# Mutants of a Minibinder Against a DUF3310 Domain-Containing Protein

The target is a DUF3310 domain-containing protein from Methanobrevibacter sp.; the sequence shown may be one domain of it.

Target sequence: MINGQTLEQEVNEPKHYRSHESGIEAIEITRWLQFDLGNCWKYCMRYRDKGTPKKDLKKAIWYIKDFHEHYIDYNNDSTFIHRIPEEIVTKMCAVIEAEPSNIIKAMFEQVLGIVTQNGILEPATYNSAVEELTSYAESLEEKE

Starting binder, a 70-residue minibinder: MLTQEERDVRRIADAHIHVAQLRAARKAFPNDPELRESIDEYKRLFLEVAERVIADPEALEKVRRILEEV

Structure prediction before any mutation:
Amino acid sequence: MINGQTLEQEVNEPKHYRSHESGIEAIEITRWLQFDLGNCWKYCMRYRDKGTPKKDLKKAIWYIKDFHEHYIDYNNDSTFIHRIPEEIVTKMCAVIEAEPSNIIKAMFEQVLGIVTQNGILEPATYNSAVEELTSYAESLEEKE
Amino acid sequence: MLTQEERDVRRIADAHIHVAQLRAARKAFPNDPELRESIDEYKRLFLEVAERVIADPEALEKVRRILEEV
């Protein structure tokens, strides 16, 4: 956890965010992921941070659906996803292990499965993960 | 194992896919100020990798032009 919310408030605003339980920042992983997968991962990591958790999870759902509906066929080639170093797969596993929500873990596992299996997904497990995350997002309280 | 030429061609194809994804996100979230910064950062990171791994200057220039579309 990095605390730097002191000096220049308008420039260094990120420190009022909670760190994920893994201690890993989303960018350490998402810089290696194609855009839709990276945003799904990011919003699943950080939905508790800004007071808009329902909105953030709905974004995550939009991104994974956009990927699955339009881009899953291009995922059979590791160059599409920037060939992910083993170190980054280890960090993804650490995020999953530390994540307190089994519903969020399941979506992380879908993204991990894509990047490690070259985009072969089991349709039933994908559909279940999306349905559960959707219900979870709807259950969250927020004005925003 | 892909040849260098095949890898360069794949980077061009990847750029088209990335631009399509960025355009779709922009359309879905047109008023999201974080998205603009995310798109700019993503383009910079992709180009940074492309500059390192693409051998053919014409292929690299194609990638730059494609990324400028968004």

Structures and outcomes alike are computed, not measured: a model predicts each interface and judges how well it should bind.

1. Is binding impaired by E34Y, a replacement in the binder's helix 2? Prediction: yes, impaired, so the starting design remains the parent. In the parent, E34 forms a salt bridge with the target's K50. Y34 finds no lasting partner on the target, and the neighboring binder residue L35 loses its packing on the target's F35. A likely reason is charge: tyrosine has none to offer a lysine.

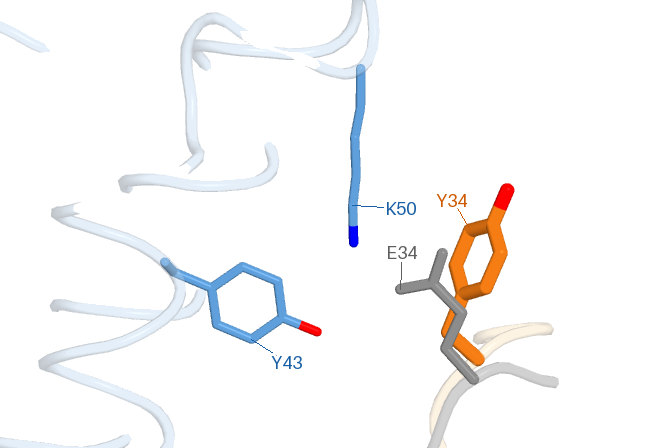
Close-up of E34Y, with the old side chain in gray, the new one in orange and the target's Y43 and K50 in blue. Only one of the repeated predictions is pictured each time, with dashes for its possible hydrogen bonds; the description keeps to bonds found in a majority of the models.

2. Assess whether the A28V mutant, changed near the end of the binder's helix 1, is likely to gain or lose affinity for the target. Prediction: likely to lose affinity; the parent is kept. A28 packs against the target's W62, and V28 does the same, so the listed contacts don't explain the loss. Valine is bulkier than alanine, and one possibility is that this spot has little room to spare.

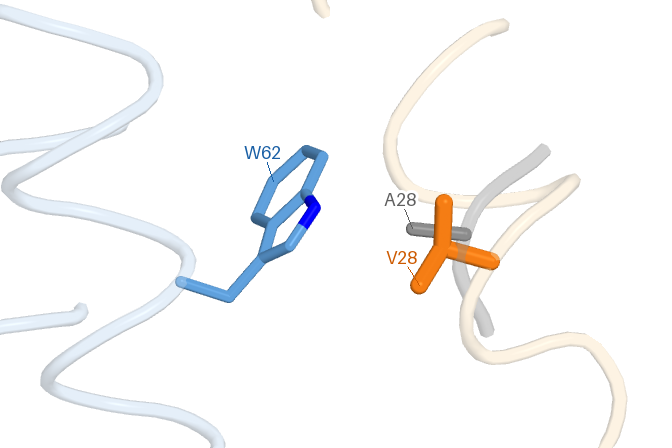
Close-up of A28V beside the target's W62.

3. Does S38F, in the middle of the binder's interface helix 2, improve complementarity with the target? Prediction: no, binding worsens, and by a wide margin. The parent again stays. S38 packs on the target's F35 and hydrogen-bonds to its K42. F38 keeps F35 and adds N39, while the binder's Q21 also comes to rest on F35, but the bond to K42 is gone. Phenylalanine cannot hydrogen-bond through its side chain, which probably costs more here than the added packing returns.

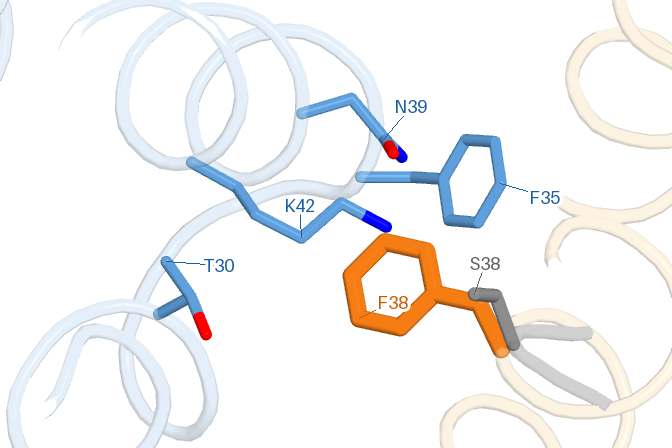
Close-up of S38F with the target's T30, F35, N39 and K42.

4. Does the E41L mutant, altered in the binder's helix 2, enhance binding to the target? Prediction: yes, it enhances binding, and this mutant becomes the parent. Both E41 and L41 only graze the target's I27, but a greasy side chain probably suits isoleucine better than a charged one. The binder also shifts its pose. Q21 now packs on the target's F35 and hydrogen-bonds to the backbone of F35 and D36, while the binder's Y42 gives up its packing on Q34 and its hydrogen bond to the F35 backbone.

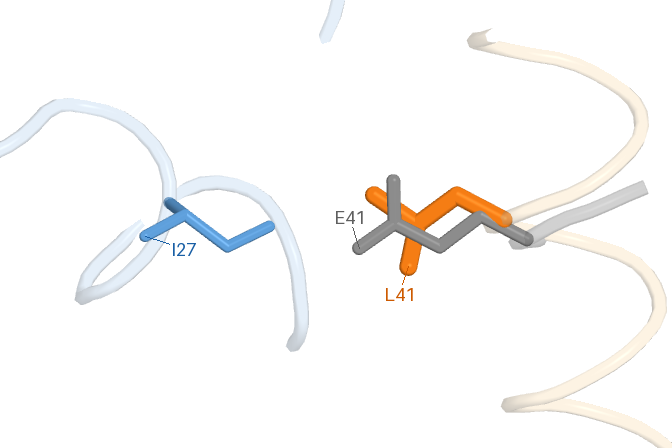
Close-up of E41L near the target's I27.

5. Is the A28Y mutant, which returns to the helix 1 alanine, predicted to strengthen or weaken binding to the target? Prediction: it should weaken it, and the E41L design remains the parent. As with valine, the contact with the target's W62 survives the replacement. Two aromatic rings might be expected to pair well, so the contact alone doesn't account for the result. Tyrosine's size is the plausible objection.

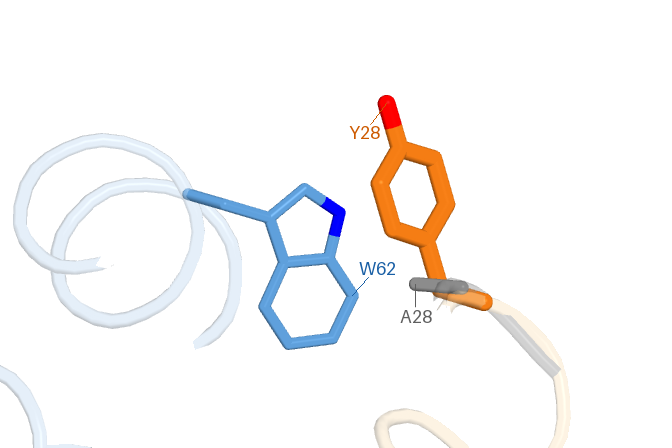
Close-up of A28Y beside the target's W62.

6. Is binding impaired by A28L, a third replacement at this alanine? Prediction: yes, and severely; the parent is unchanged. A28 packs on the target's W62, but the model settles on no trustworthy pose for the leucine mutant, so its contacts can't be compared. The outcome still fits the idea that side chains larger than alanine are poorly tolerated here.

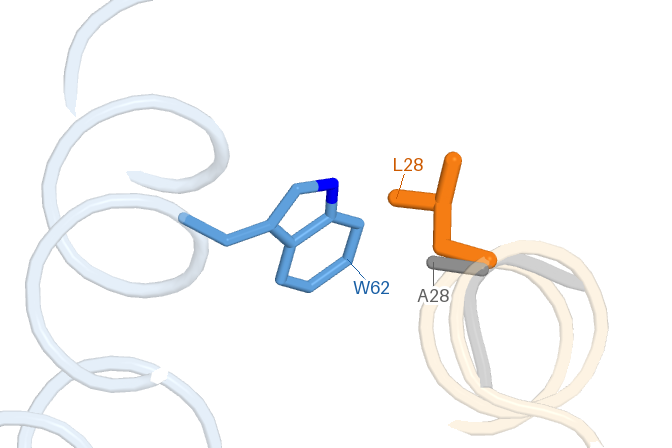
Close-up of A28L, laid onto the earlier design's pose, with the target's W62.

7. Assess whether the Q4L/R7Q/E34P/L41M mutant, with two replacements in each binder helix, is likely to gain or lose affinity. Prediction: likely to lose a great deal of it, so the parent stands. In the parent, Q4 packs on the target's W32, R7 on R83, I84 and P85, and L41 brushes I27. E34 hydrogen-bonds to Y43 and bridges to K59, though it also sits near the like-charged D56. The mutant has no reliable pose. P34 brings no charge for K59, a probable handicap, but the four replacements can't be judged separately.

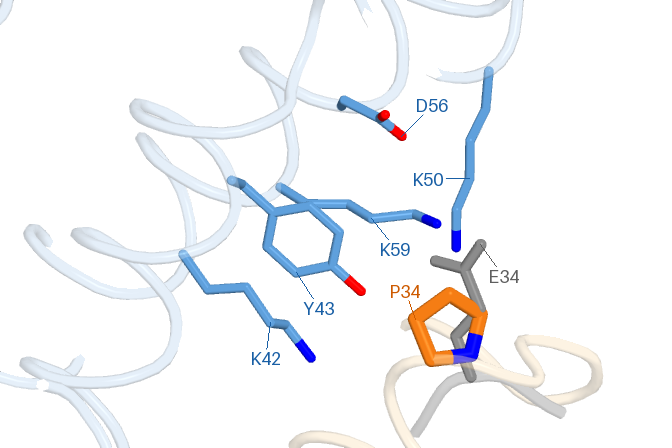
Close-up of E34P with the target's K42, Y43, K50, D56 and K59.

8. Does R7F, near the start of the binder's helix 1, improve complementarity at the interface? Prediction: no, binding is about unchanged, and the parent is retained. R7 lies across the target's R83, I84 and P85, whereas F7 packs on W32 instead. Elsewhere in the binder, L2 picks up I84 and I17 lets go of Y74. An aromatic contact with tryptophan seems to make up for what the arginine gave.

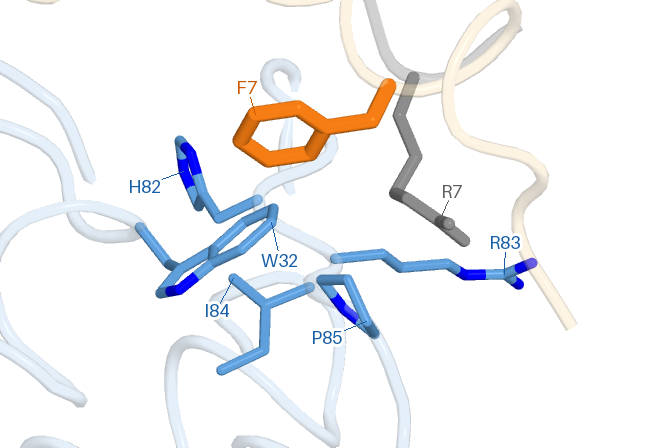
Close-up of R7F with the target's W32, H82, R83, I84 and P85.

9. Does the R7S/I17A/S38A/L45K mutant, changed in both binder helices, enhance binding? Prediction: no, it reduces binding heavily, and the parent holds its place. S7 loses the target's R83, I84 and P85. A17 merely skims Y71, where I17 packed on both Y71 and Y74. A38 still packs on F35 but drops the hydrogen bond to N39, and K45 trades R31 for F80. The pose moves too: E34 gains a salt bridge with K42, but Q21 loses its hydrogen bond to the F35 backbone. The smaller side chains probably leave less buried surface, though no single replacement can be blamed.

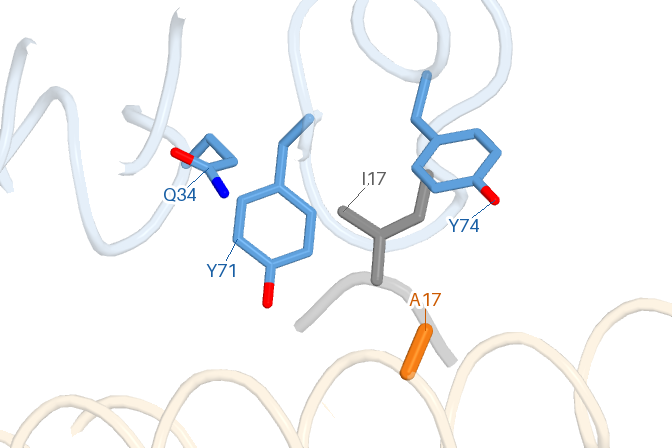
Close-up of I17A with the target's Q34, Y71 and Y74.

10. Is the Y42E mutant, changed in the binder's helix 2, predicted to strengthen or weaken binding? Prediction: it should weaken it greatly; the parent doesn't change. Y42 packs on the target's F35, and E42 still touches that ring, but a charged side chain is probably a poor substitute for an aromatic one there. The pose shifts, and helix 1 of the binder suffers: H18 leaves Q34, A20 leaves Y71, and Q21 loses its hydrogen bond to the F35 backbone.

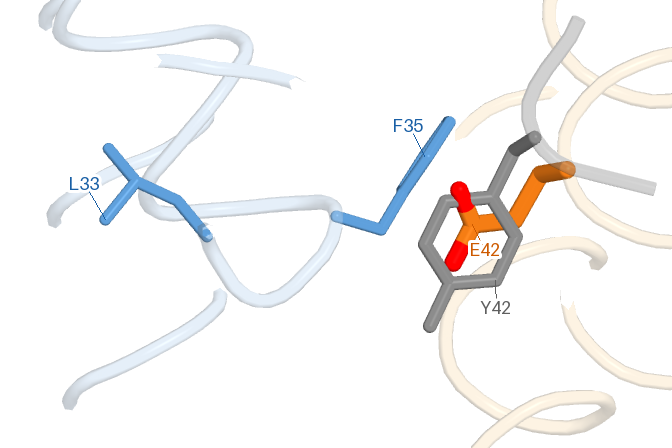
Close-up of Y42E with the target's L33 and F35.

11. Is binding impaired by M1Q/H18F/A24L/Y42F, which spans the binder's first loop and both helices? Prediction: yes, badly, and the parent is kept. Before the change, M1 only brushes the target's H82 and E86, H18 packs on Q34, A24 lies lightly against W62, D66 and Y71, and Y42 packs on F35. No dependable pose emerges for the mutant, so the contacts leave the cause open, as does the number of replacements made together.

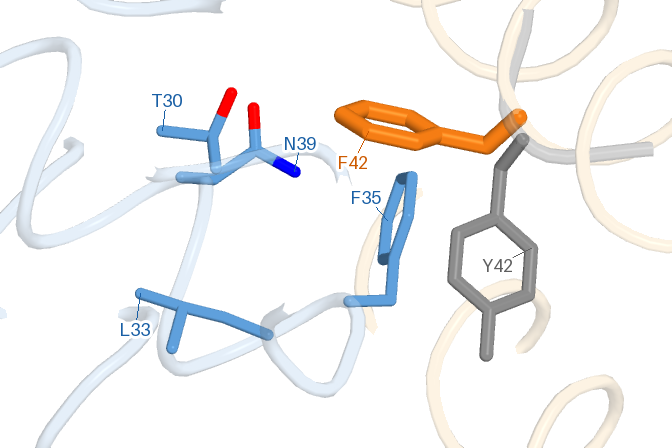
Close-up of Y42F, laid onto the earlier design's pose, with the target's T30, L33, F35 and N39.

12. Assess whether the L22V mutant, changed in the binder's helix 1, is likely to gain or lose affinity for the target. Prediction: likely to gain affinity, and it takes over as the parent. L22 and V22 both pack on the target's F35. Around them, the binder's H18 swaps Q34 for F35, and A20 loses Y71. Valine is smaller than leucine, which may let H18 share the F35 ring.

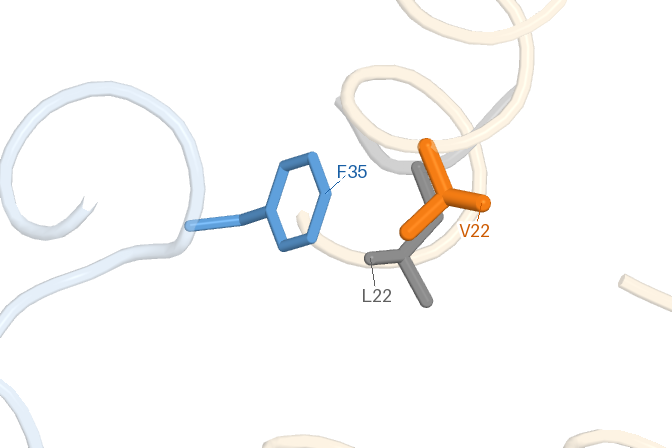
Close-up of L22V against the target's F35.

13. Does R10Q/I17T/S38D/V49R, with two replacements in each binder helix, improve complementarity at the interface? Prediction: yes, binding improves, and all four replacements are carried forward in the new parent. Position 10 has no steady target contact before or after. T17 keeps the target's Y71 but loses F80. D38 still packs on F35, and a salt bridge with K42 replaces the hydrogen bond to N39. R49 now packs on W32, where V49 touched nothing, and the binder's E34 gains a salt bridge with R46. An acid facing a lysine is a sensible match, but the gain belongs to the set, not to any one member.

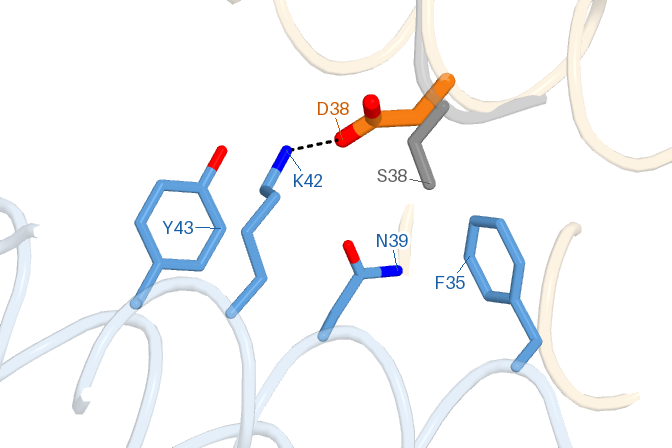
Close-up of S38D with the target's F35, N39, K42 and Y43.

14. Does the Q10L/A24P/L35N/L41F mutant, altered in both binder helices, enhance binding? Prediction: no, it reduces binding strongly, so the parent survives. L10 still touches nothing steadily. P24 only grazes the target's W62, on which A24 packed, and N35 exchanges packing on F35 for a hydrogen bond to K59. F41 does pack on I27, and D38 gains N39 and Y43. The pose shifts, however, and T17, H18 and Q21 all lose contacts. Polar asparagine is probably a weak replacement for leucine against F35, but the changes came together.

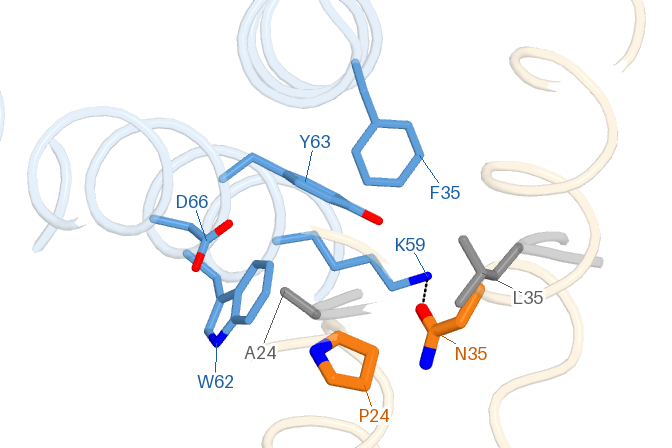
Close-up of L35N and A24P with the target's F35, K59, W62, Y63 and D66.

15. Is the Q10R/V22L/F29Y/R49V mutant, changed in both binder helices and the loop between them, predicted to strengthen or weaken binding? Prediction: it should weaken it substantially; the parent remains. R10 gains a hydrogen bond to the backbone of the target's D77, and L22 still packs on F35. Y29 keeps K59 and W62 but loses Y63, and V49 loses W32. With the pose shifted, H18 and Q21 both come away from F35. The valine is probably too short to replace arginine's reach, yet the effects can't be separated.

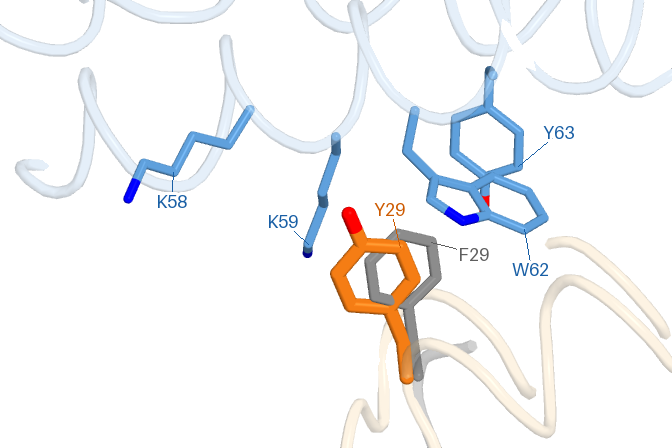
Close-up of F29Y with the target's K58, K59, W62 and Y63.

16. Is binding impaired by D14Y/A24I/D38F/R49V, again spread over both binder helices? Prediction: yes, by a large amount, and the parent is untouched. In the parent, D14 has no steady contact, A24 packs on the target's W62, D38 packs on F35 and bridges to K42, and R49 packs on W32. The mutant yields no credible pose. F38 would lack the charge that pairs with K42, a likely drawback, but its share of the loss is unknown.

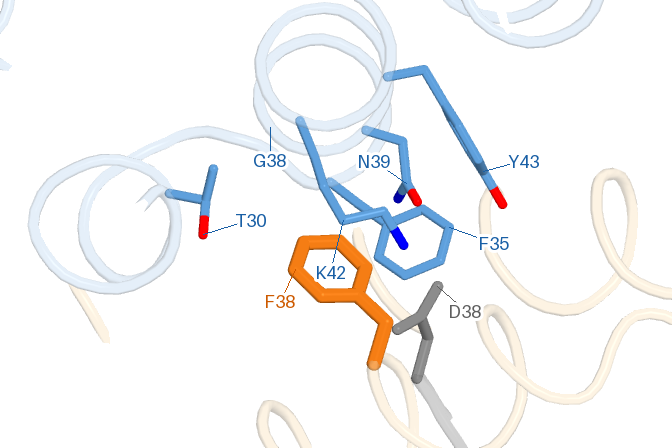
Close-up of D38F with the target's T30, F35, G38, N39, K42 and Y43.

17. Assess whether the Q10Y mutant, changed in the binder's helix 1, is likely to gain or lose affinity. Prediction: likely neither; affinity probably holds, and the parent is retained. Q10 has no steady contact with the target, and Y10 does little more than brush D77. With so little touching either way, a small effect is reasonable.

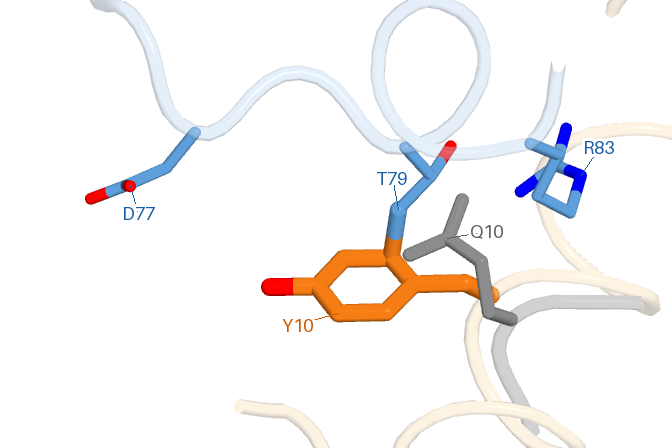
Close-up of Q10Y with the target's D77, T79 and R83.

18. Does L45I, in the binder's helix 2, improve complementarity with the target? Prediction: no, binding is about unchanged, and the parent stays in place. Both side chains pack on the target's R31. The binder's E34 loses its salt bridge with R46, but this has no clear predicted cost. Leucine and isoleucine are alike in size and greasiness, which probably explains the tie.

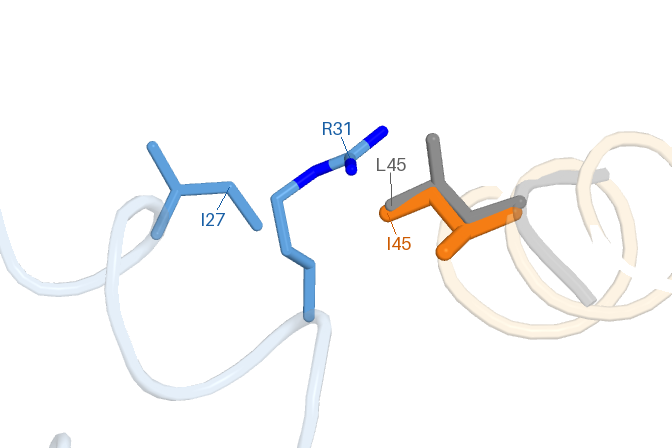
Close-up of L45I with the target's I27 and R31.

The best design overall is the parent formed by R10Q/I17T/S38D/V49R, which also carries E41L and L22V. It is predicted to bind far better than the starting design.

Final binder: MLTQEERDVQRIADAHTHVAQVRAARKAFPNDPELREDIDLYKRLFLERAERVIADPEALEKVRRILEEV

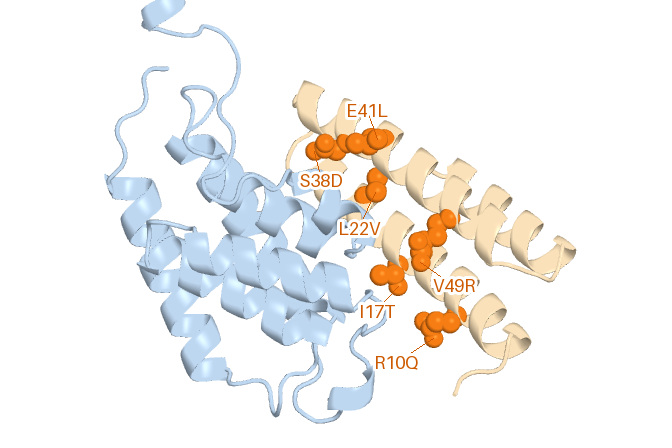
The whole final complex, with the target in pale blue, the binder in pale orange and the side chains that differ from the start shown as orange spheres.

What does this target want from a binder? The predictions favor a greasy and aromatic center built around the target's F35. The binder's V22, L35 and Y42 pack there, joined by H18 and Q21, whose side chain also hydrogen-bonds to the backbone of F35 and D36. Keep Y42 aromatic: glutamate alone is predicted to be much worse. Phenylalanine also appears in a failed mutant, but only in company.

Near W62, small is favored. At position 28, valine, tyrosine and leucine all look worse than alanine. A24 may follow the same rule, though its replacements were never tried alone. F29 covers W62, Y63 and K59 nearby.

Around this core, the target's K42, R46 and K59 favor acids. E34 reaches all of them in the final model, and losing it to tyrosine is predicted to hurt. Position 38 favors a side chain that can answer K42: phenylalanine alone does badly, while aspartate arrives in a successful set. At position 41, leucine is preferred to glutamate beside I27; methionine and phenylalanine appear only in failed combinations.

At the edges, R49 on W32 looks useful but is never isolated. Position 45 accepts leucine or isoleucine against R31, and positions 7 and 10 tolerate at least some change. Above all, avoid bulk beside W62, a charge in place of Y42 against F35, and the loss of acids facing the lysines.